Q: The target is a bacterial CoA-binding domain-containing protein: MSGAGLPGEDGDAIGRLLGDVRTIAMVGASPDPSRPSFGIMRYLQSAGYRVIPVNPGHAGTVLHGEPVRASLKEAGPVDLVNVFRRSEAIDEVVDQAIAARAPAIWTQLGIDNEPALARARAAGLEVVSRRCISVEHSRRR

The starting nanobody, numbered sequentially along its chain, is: QLQLVESGGGLVQAGGSMRLSCAASRNYIFYRSGWHRQAPGKQRELVAKIFFQRTQYADSVKGRFTISRDNTKNTVYLQMNSLKVEDTAVYYCAAGRHTERGVYWGQGTQVTVSS

A model of the two together, with the target as the first chain:
């Protein structure tokens, strides 16, 4: 059965993943308060995650107290790559996540690039797609 | 199709050491994997688990066993020190993801600890 835990694990697959994660790279994080990533970054921080914003267009600025990194490589080791990019950009983000040896990638609502996500799965990454990370976390609090 | 192959098992005297390896058949990121064991007549039990930057051990092996991984070699290891007769079992490597696929299991490697 897909999504089954290792023997001795319980809870649902998304809940177990979120419980294992500590450091998140937020790719496409925006300083614009009208963008979903803005509020979601603050939510995740309040939930105890370290969130590293990645956005080359805002690199060097500070977002919610974290320096914005120019690239995923510059974020250092992370447990999950949370993606707020358009579907066309997902191939590049998958390549970057694989190169960085990130264990998981999570795309938000409205993203549709299954071939790229299939490549991530084939490389061994956990993949969650088309779900809002803050909603999924809040349901399991 | 991912295959896991364990190696390194065999016969060892109590108090000795042994290192098990689990190699993936293709490029695979071992972000979440573990070692389980099954002694004759017993259920398979978790021995050690590695997930992200953390590890978890069964109480019976804490301080004696160490799980590690080398993703450049697509391999997970179990270093077993201060072995006891009670550690005799078939040891299985397991890997999997939380979200999509089932758990991949190796075929097992026998570890026998003699007194």
């Amino acid at each position: 059965m897909s999504g089954a835990g290792l023997p001795g694990e319980d809870g649902d697959a998304i809940g177990r993943l979120l419980g294992d994660v500590r450091t998140i790279a937020m790719v496409g994080a925006s300083p614009d308060p009208s963008r979903p990533s803005f509020g979601i970054m603050r939510y995740l921080q309040s939930a105890g995650y370290r969130v590293i914003p990645v956005n080359p267009g805002h690199a060097g600025t500070v977002l919610h107290g974290e320096p914005v990194r120019a690239s995923l490589k510059e974020a250092g080791p992370v447990d999950l790559v949370n993606v707020f990019r358009r579907s066309e950009a997902i191939d590049e983000v998958v390549d970057q996540a694989i190169a960085a040896r990130a264990p998981a990638i999570w795309t938000q609502l409205g993203i549709d690039n299954e071939p790229a996500l299939a490549r991530a799965r084939a490389a061994g990454l956990e993949v969650v797609s088309r779900r809002c990370i803050s909603v999924e976390h809040s349901r399991r609090r | 199709q991912l295959q896991l192959v364990e190696s390194g098992g065999g016969l060892v005297q109590a108090g000795g050491s042994m290192r098990l390896s689990c190699a993936a058949s293709r490029n695979y990121i071992f972000y979440r994997s573990g070692w389980h064991r099954q002694a004759p007549g017993k259920q398979r039990e978790l021995v050690a688990k590695i997930f992200f930057q953390r590890t978890q051990y069964a109480d019976s092996v804490k301080g004696r066993f160490t799980i590690s991984r080398d993703n450049t070699k697509n391999t997970v290891y179990l270093q077993m020190n201060s072995l006891k007769v009670e550690d005799t079992a078939v040891y299985y490597c397991a890997a999997g993801r939380h979200t999509e696929r089932g758990v991949y299991w190796g075929q097992g490697t026998q570890v026998t600890v003699s007194s």

A: All structures and binding outcomes here are computer predictions, not measurements.

Q: In the binder's CDR3, His98 lies against target Ala13, Arg16, Leu17 and Glu126 and hydrogen-bonds to Asp20, while Thr99 bonds to target Glu126 and Val127. Does binding go down after His98Leu with Thr99Ser?

A: No, it is predicted to stay about level. Both positions keep their backbone bonds to target Glu126 but lose their side-chain bonds. New packing of Leu98 against target Val128 may compensate.

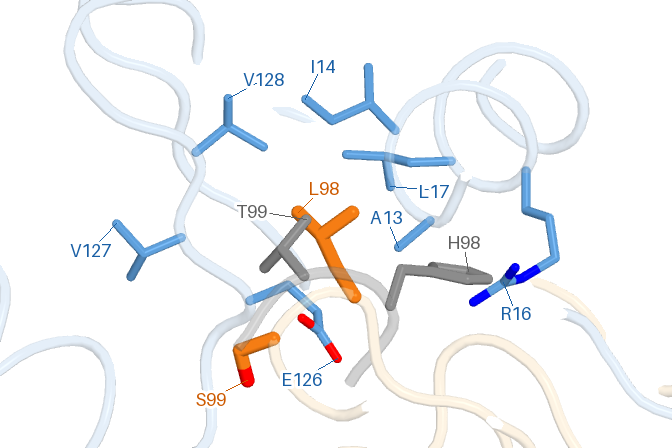
His98Leu and Thr99Ser, with old side chains gray, new ones orange, and target residues including Leu17 and Glu126 blue. Dashes in these pictures mark polar contacts in a single prediction; the text goes by what most predictions agree on, which may be fewer bonds.

Q: Is Thr99Arg alone, replacing that partner of target Glu126 and Val127, better, worse or a tie?

A: Worse, by prediction, with no reliable placement on the target. Arginine is probably too long to reproduce threonine's close hydrogen bonds.

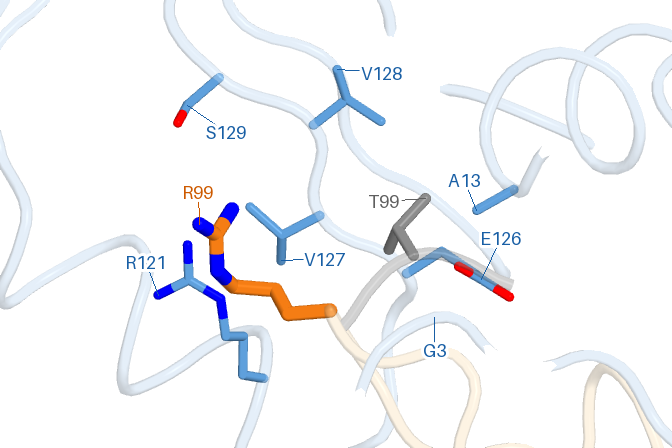
Thr99Arg overlaid on the earlier pose, near target Glu126 and Val127.

Q: Phe52 in CDR2 covers target Leu17, Asp20, Val21, Asp79 and Pro103, and the binder's Arg101 in CDR3 grazes target Ser2 and Gly3. Does Phe52Gly with Arg101Ser hold the target more firmly?

A: Yes, more firmly in the model, making this the best design so far. Gly52 only brushes target Pro103, and Ser101 has no lasting contact. The binder shifts, its Phe51 taking over the vacated patch and its Lys49 pairing with target Asp20. Removing the ring may allow this, though neither substitution is tested alone.

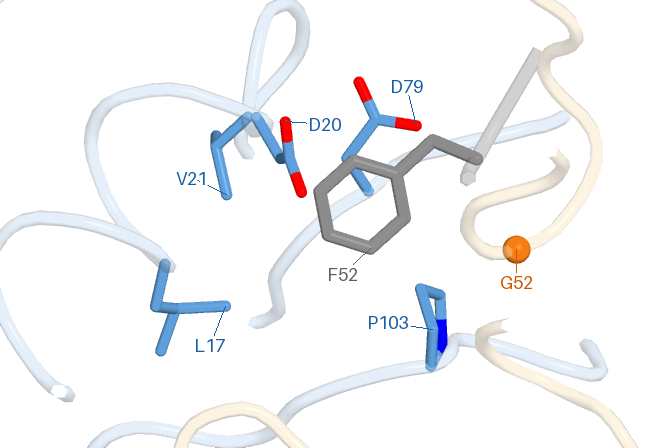
Phe52Gly beside target Leu17, Val21 and Pro103.

Q: Arg54 in CDR2 now forms a salt bridge with target Asp79, bonds to Asp20's backbone and touches Arg22. Will Arg54Glu engage the target more strongly?

A: No, far less strongly, as computed, and the docking is uncertain. Target Asp20 and Asp79 likely repel the added acid.

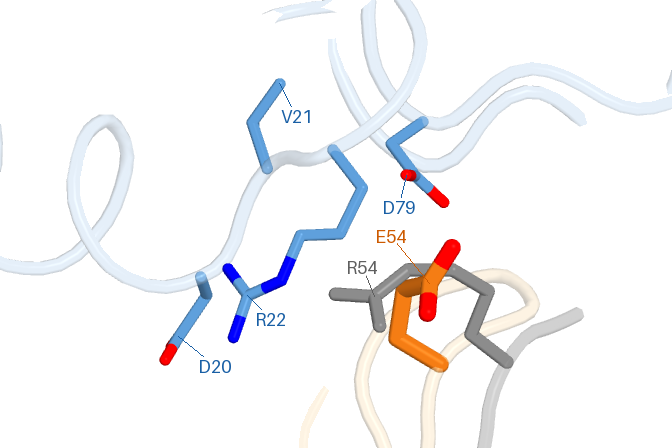
Arg54Glu near target Asp20, Arg22 and Asp79.

Q: Phe51 in CDR2 covers the target's Leu17, Val21 and Pro103 patch, and Arg97 in CDR3 leans on target Glu126. Is binding better after Phe51Tyr with Arg97Leu, or not?

A: It is predicted to be far worse, with no dependable pose. Burying a hydroxyl could be costly, as could losing a positive charge beside that glutamate.

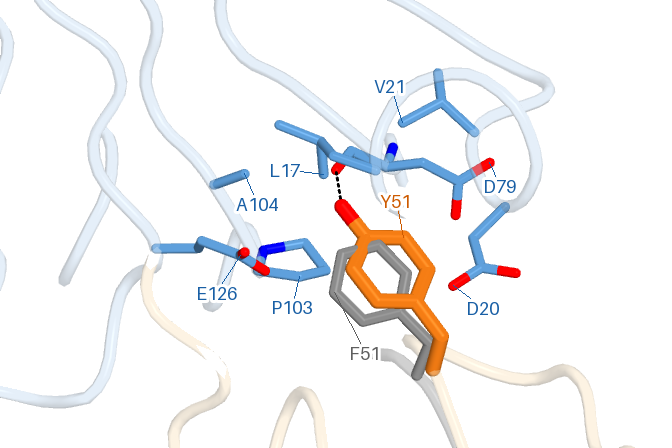
Phe51Tyr among target Leu17, Val21 and Pro103.

Q: What does Phe51Pro, on the same patch, do together with Thr99Asn, where threonine now touches target Val128?

A: The pair greatly weakens predicted binding, and no clear complex emerges. Proline may distort CDR2 and leave the patch uncovered, but asparagine could contribute too.

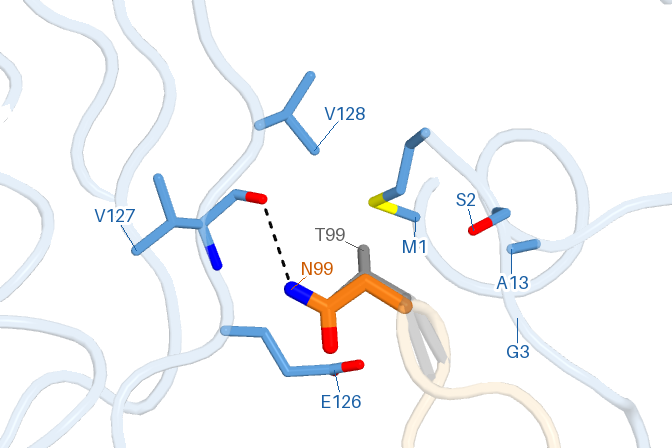
Thr99Asn near target Glu126, Val127 and Val128.

Q: The binder's His98 rests on target Arg16 and Leu17 and hydrogen-bonds to Asp20 and Glu126. Does binding drop with His98Phe?

A: Yes, modelled binding drops. Only the backbone bond to target Glu126 survives, probably because phenylalanine lacks ring nitrogens to offer the two acids.

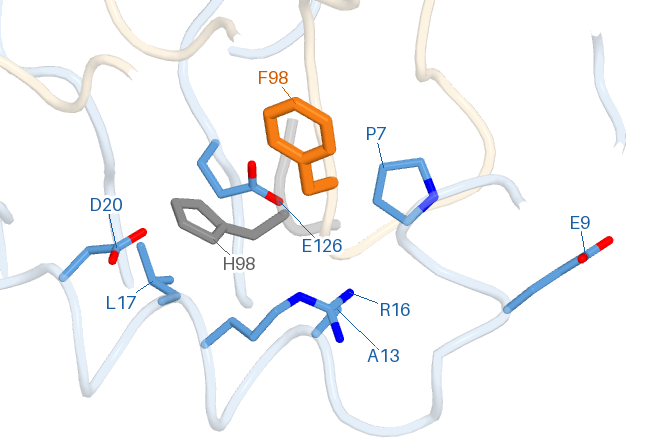
His98Phe near target Arg16, Asp20 and Glu126.

Q: Val103 in CDR3 skims target Ala4 and Gly5. Would you tag Val103Ile as better, worse or tied?

A: Better in the prediction, so it joins the best design so far. Ile103 makes no steady contact in this mutant, leaving the gain unexplained.

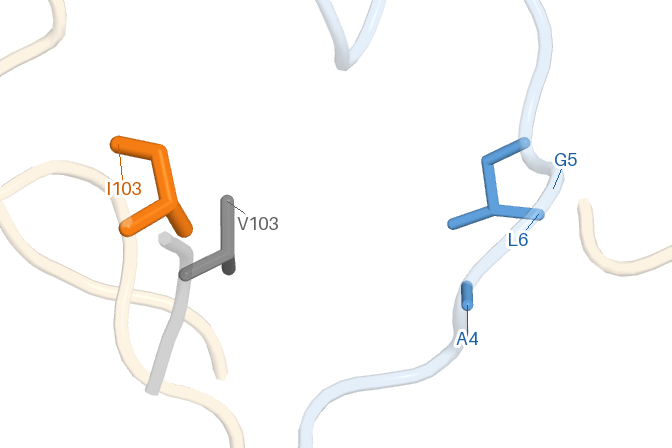
Val103Ile near target Ala4, Gly5 and Leu6.

Q: Arg32 in CDR1 forms salt bridges with target Asp20 and Glu126. Does Arg32Glu leave the target more firmly bound?

A: No, far less firmly by prediction, and without a credible pose. A negative charge between two acids is probably repelled.

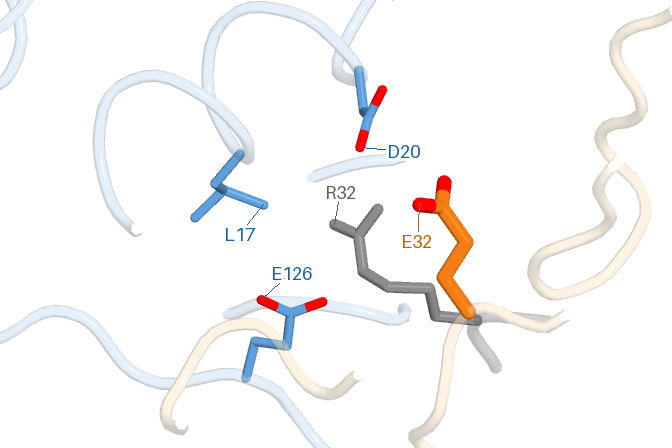
Arg32Glu overlaid on the earlier pose, near target Asp20 and Glu126.

Q: Tyr28 in CDR1 now has no stable partner on the target. Will Tyr28Val make the binder engage more strongly?

A: Yes, more strongly in the model, and this becomes the best design so far. Val28 has no stable partner either, but the pose shifts, and binder Phe30 replaces Tyr31 against target Arg101 and Pro103. The effect may come through loop shape.

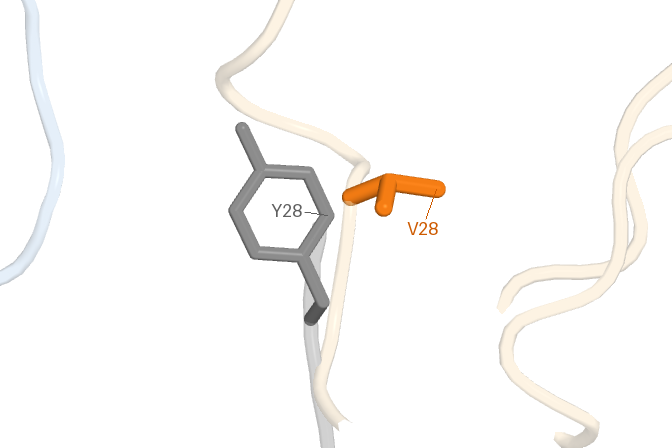
Tyr28Val, with the old binder overlaid on the new pose and no target residue close enough to draw.

Q: Binder Phe51 still covers its patch, while Thr99 bonds to target Glu126 and touches Met1. Is binding better after Phe51Ser with Thr99Asn?

A: No, it is computed to be far worse, with the binder's position unresolved. Serine seems too small and polar for the patch, although the asparagine again prevents assigning a single cause.

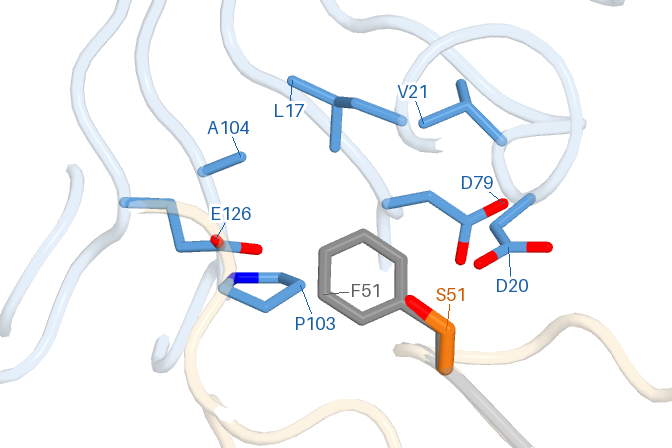
Phe51Ser overlaid on the earlier pose, near target Leu17, Val21 and Pro103.

Q: What happens with Phe51Trp and His98Tyr, which enlarge the ring on that patch and the ring bonded to target Asp20 and Glu126?

A: Predicted binding weakens. Trp51 keeps the patch and adds target Ala104, while Tyr98 loses the side-chain bond to target Glu126. That loss, or crowding, may outweigh the extra packing.

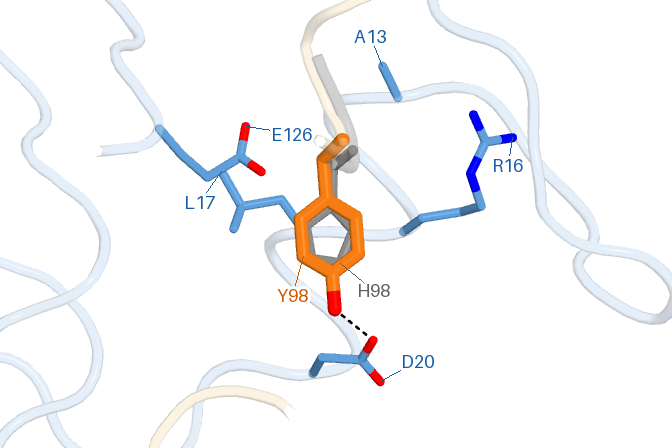
His98Tyr near target Leu17, Asp20 and Glu126.

Q: Ile29 in CDR1 touches target Arg101, and Gln56 in CDR2 hydrogen-bonds to target Asp20. Does binding fall after Ile29Tyr with Gln56His?

A: Yes, it is expected to fall. Tyr29 keeps its contact, but His56 merely grazes target Gly19 and Asp20, and binder Phe30 loses some packing. The missing hydrogen bond is a plausible cause.

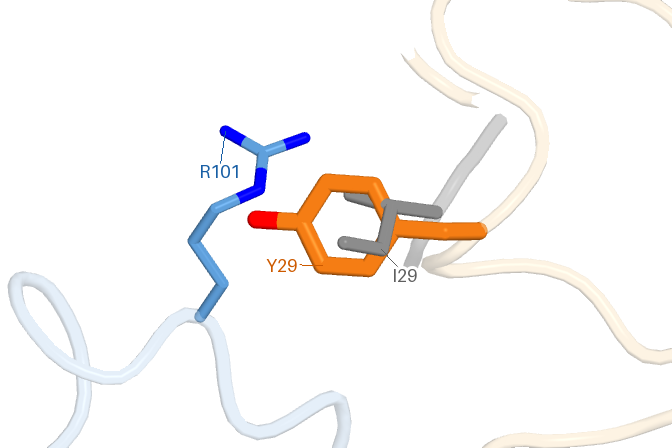
Ile29Tyr beside target Arg101.

Q: Gln53 in CDR2 touches target Pro77 and bonds through its backbone to Asp79, while Gly102 in CDR3 has no regular contact. Is Gln53Thr with Gly102Gln better, worse or a tie?

A: Better, as modelled, and both enter the best design so far. Thr53 keeps those contacts and adds a hydrogen bond to target Asp79. Its short reach may suit that acid, though Gln102, still without a steady partner, could help indirectly.

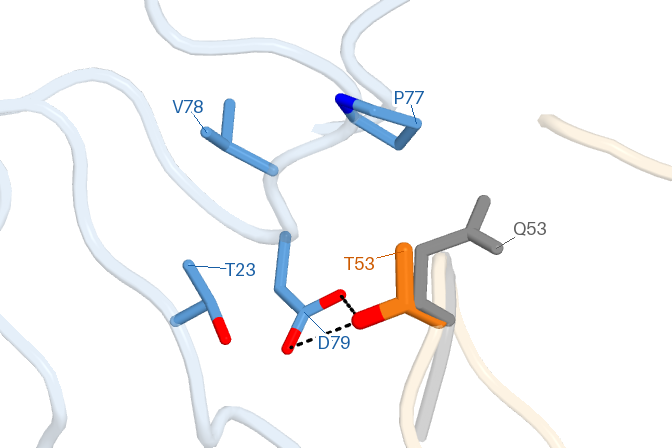
Gln53Thr beside target Pro77 and Asp79.

Q: Beside the binder's Phe51 on its hydrophobic patch, Gly52 lightly touches target Asp79 and Pro103. Does Phe51Leu with Gly52His give a firmer hold?

A: No, the predicted hold is far weaker, with no convincing arrangement. Leucine may cover the patch poorly, or histidine may crowd it.

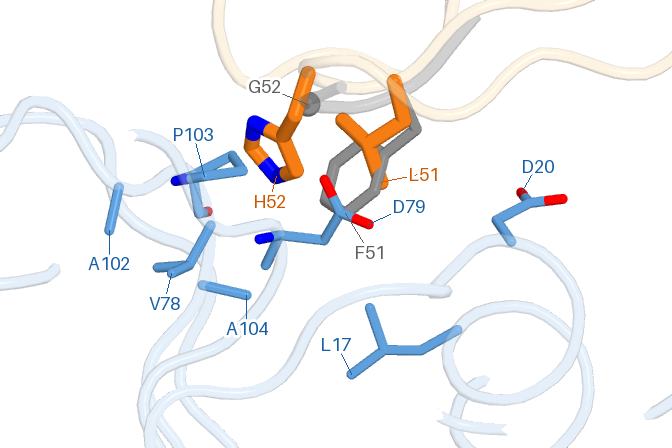
Phe51Leu and Gly52His overlaid on the earlier pose, near target Leu17, Asp79 and Pro103.

Q: Binder Arg32 now pairs with target Glu9 but sits near the like-charged Arg16. Will Arg32Thr engage more strongly?

A: No, about as strongly by prediction, so arginine stays. Thr32 meets target Leu6 and Pro7 and hydrogen-bonds to Asp20, which may offset the lost salt bridge.

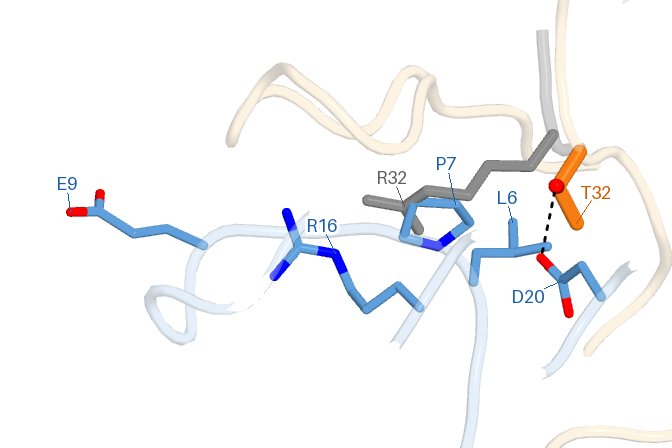
Arg32Thr near target Leu6, Pro7, Glu9 and Asp20.

Q: Phe30 in CDR1 lies on target Pro103, Gly124 and Leu125, while binder Arg97 bonds to target Gly124's backbone and touches Glu126. Is binding better after Phe30Leu with Arg97Asn, or not?

A: It is worse in the model, and the pose shifts. Asn97 adds a bond to target Leu125's backbone, but Leu30 makes no lasting contact. Losing the aromatic packing may be the larger effect.

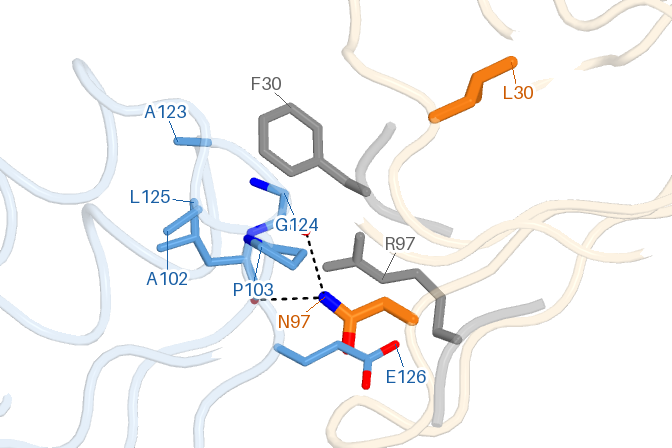
Phe30Leu and Arg97Asn near target Pro103, Gly124 and Leu125.

Q: Which design is best overall?

A: The mutant carrying Tyr28Val, Phe52Gly, Gln53Thr, Arg101Ser, Gly102Gln and Val103Ile, which has a confidently modelled interface and is predicted to bind far better than the start: QLQLVESGGGLVQAGGSMRLSCAASRNVIFYRSGWHRQAPGKQRELVAKIFGTRTQYADSVKGRFTISRDNTKNTVYLQMNSLKVEDTAVYYCAAGRHTESQIYWGQGTQVTVSS

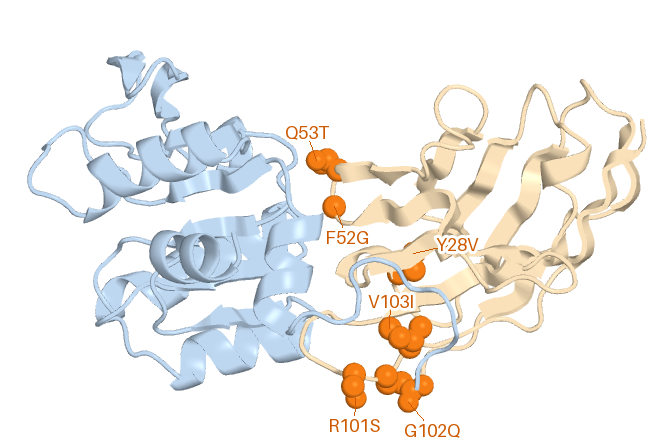
The final complex, with the target pale blue, the binder pale orange and changed side chains as orange spheres.

Q: What does this target want from a binder?

A: The predictions favor phenylalanine at binder position 51, over target Leu17, Val21 and Pro103, with glycine beside it at 52, and another phenylalanine at 30 against target Pro103, Gly124 and Leu125. In the final model, the binder's His36, Ile103 and Trp105 also gather around target Leu6.

The target's acids call for polar or positive partners: binder His98 for Asp20 and Glu126, Thr99 for Glu126, Lys49 and Gln56 for Asp20, and Thr53 for Asp79. Binder position 32 accepts arginine or threonine.

On the binder, the predictions disfavor glutamate at 32 or 54, arginine at 99 and phenylalanine at 98. Every mutant replacing Phe51 also fares worse, though each carries a second substitution.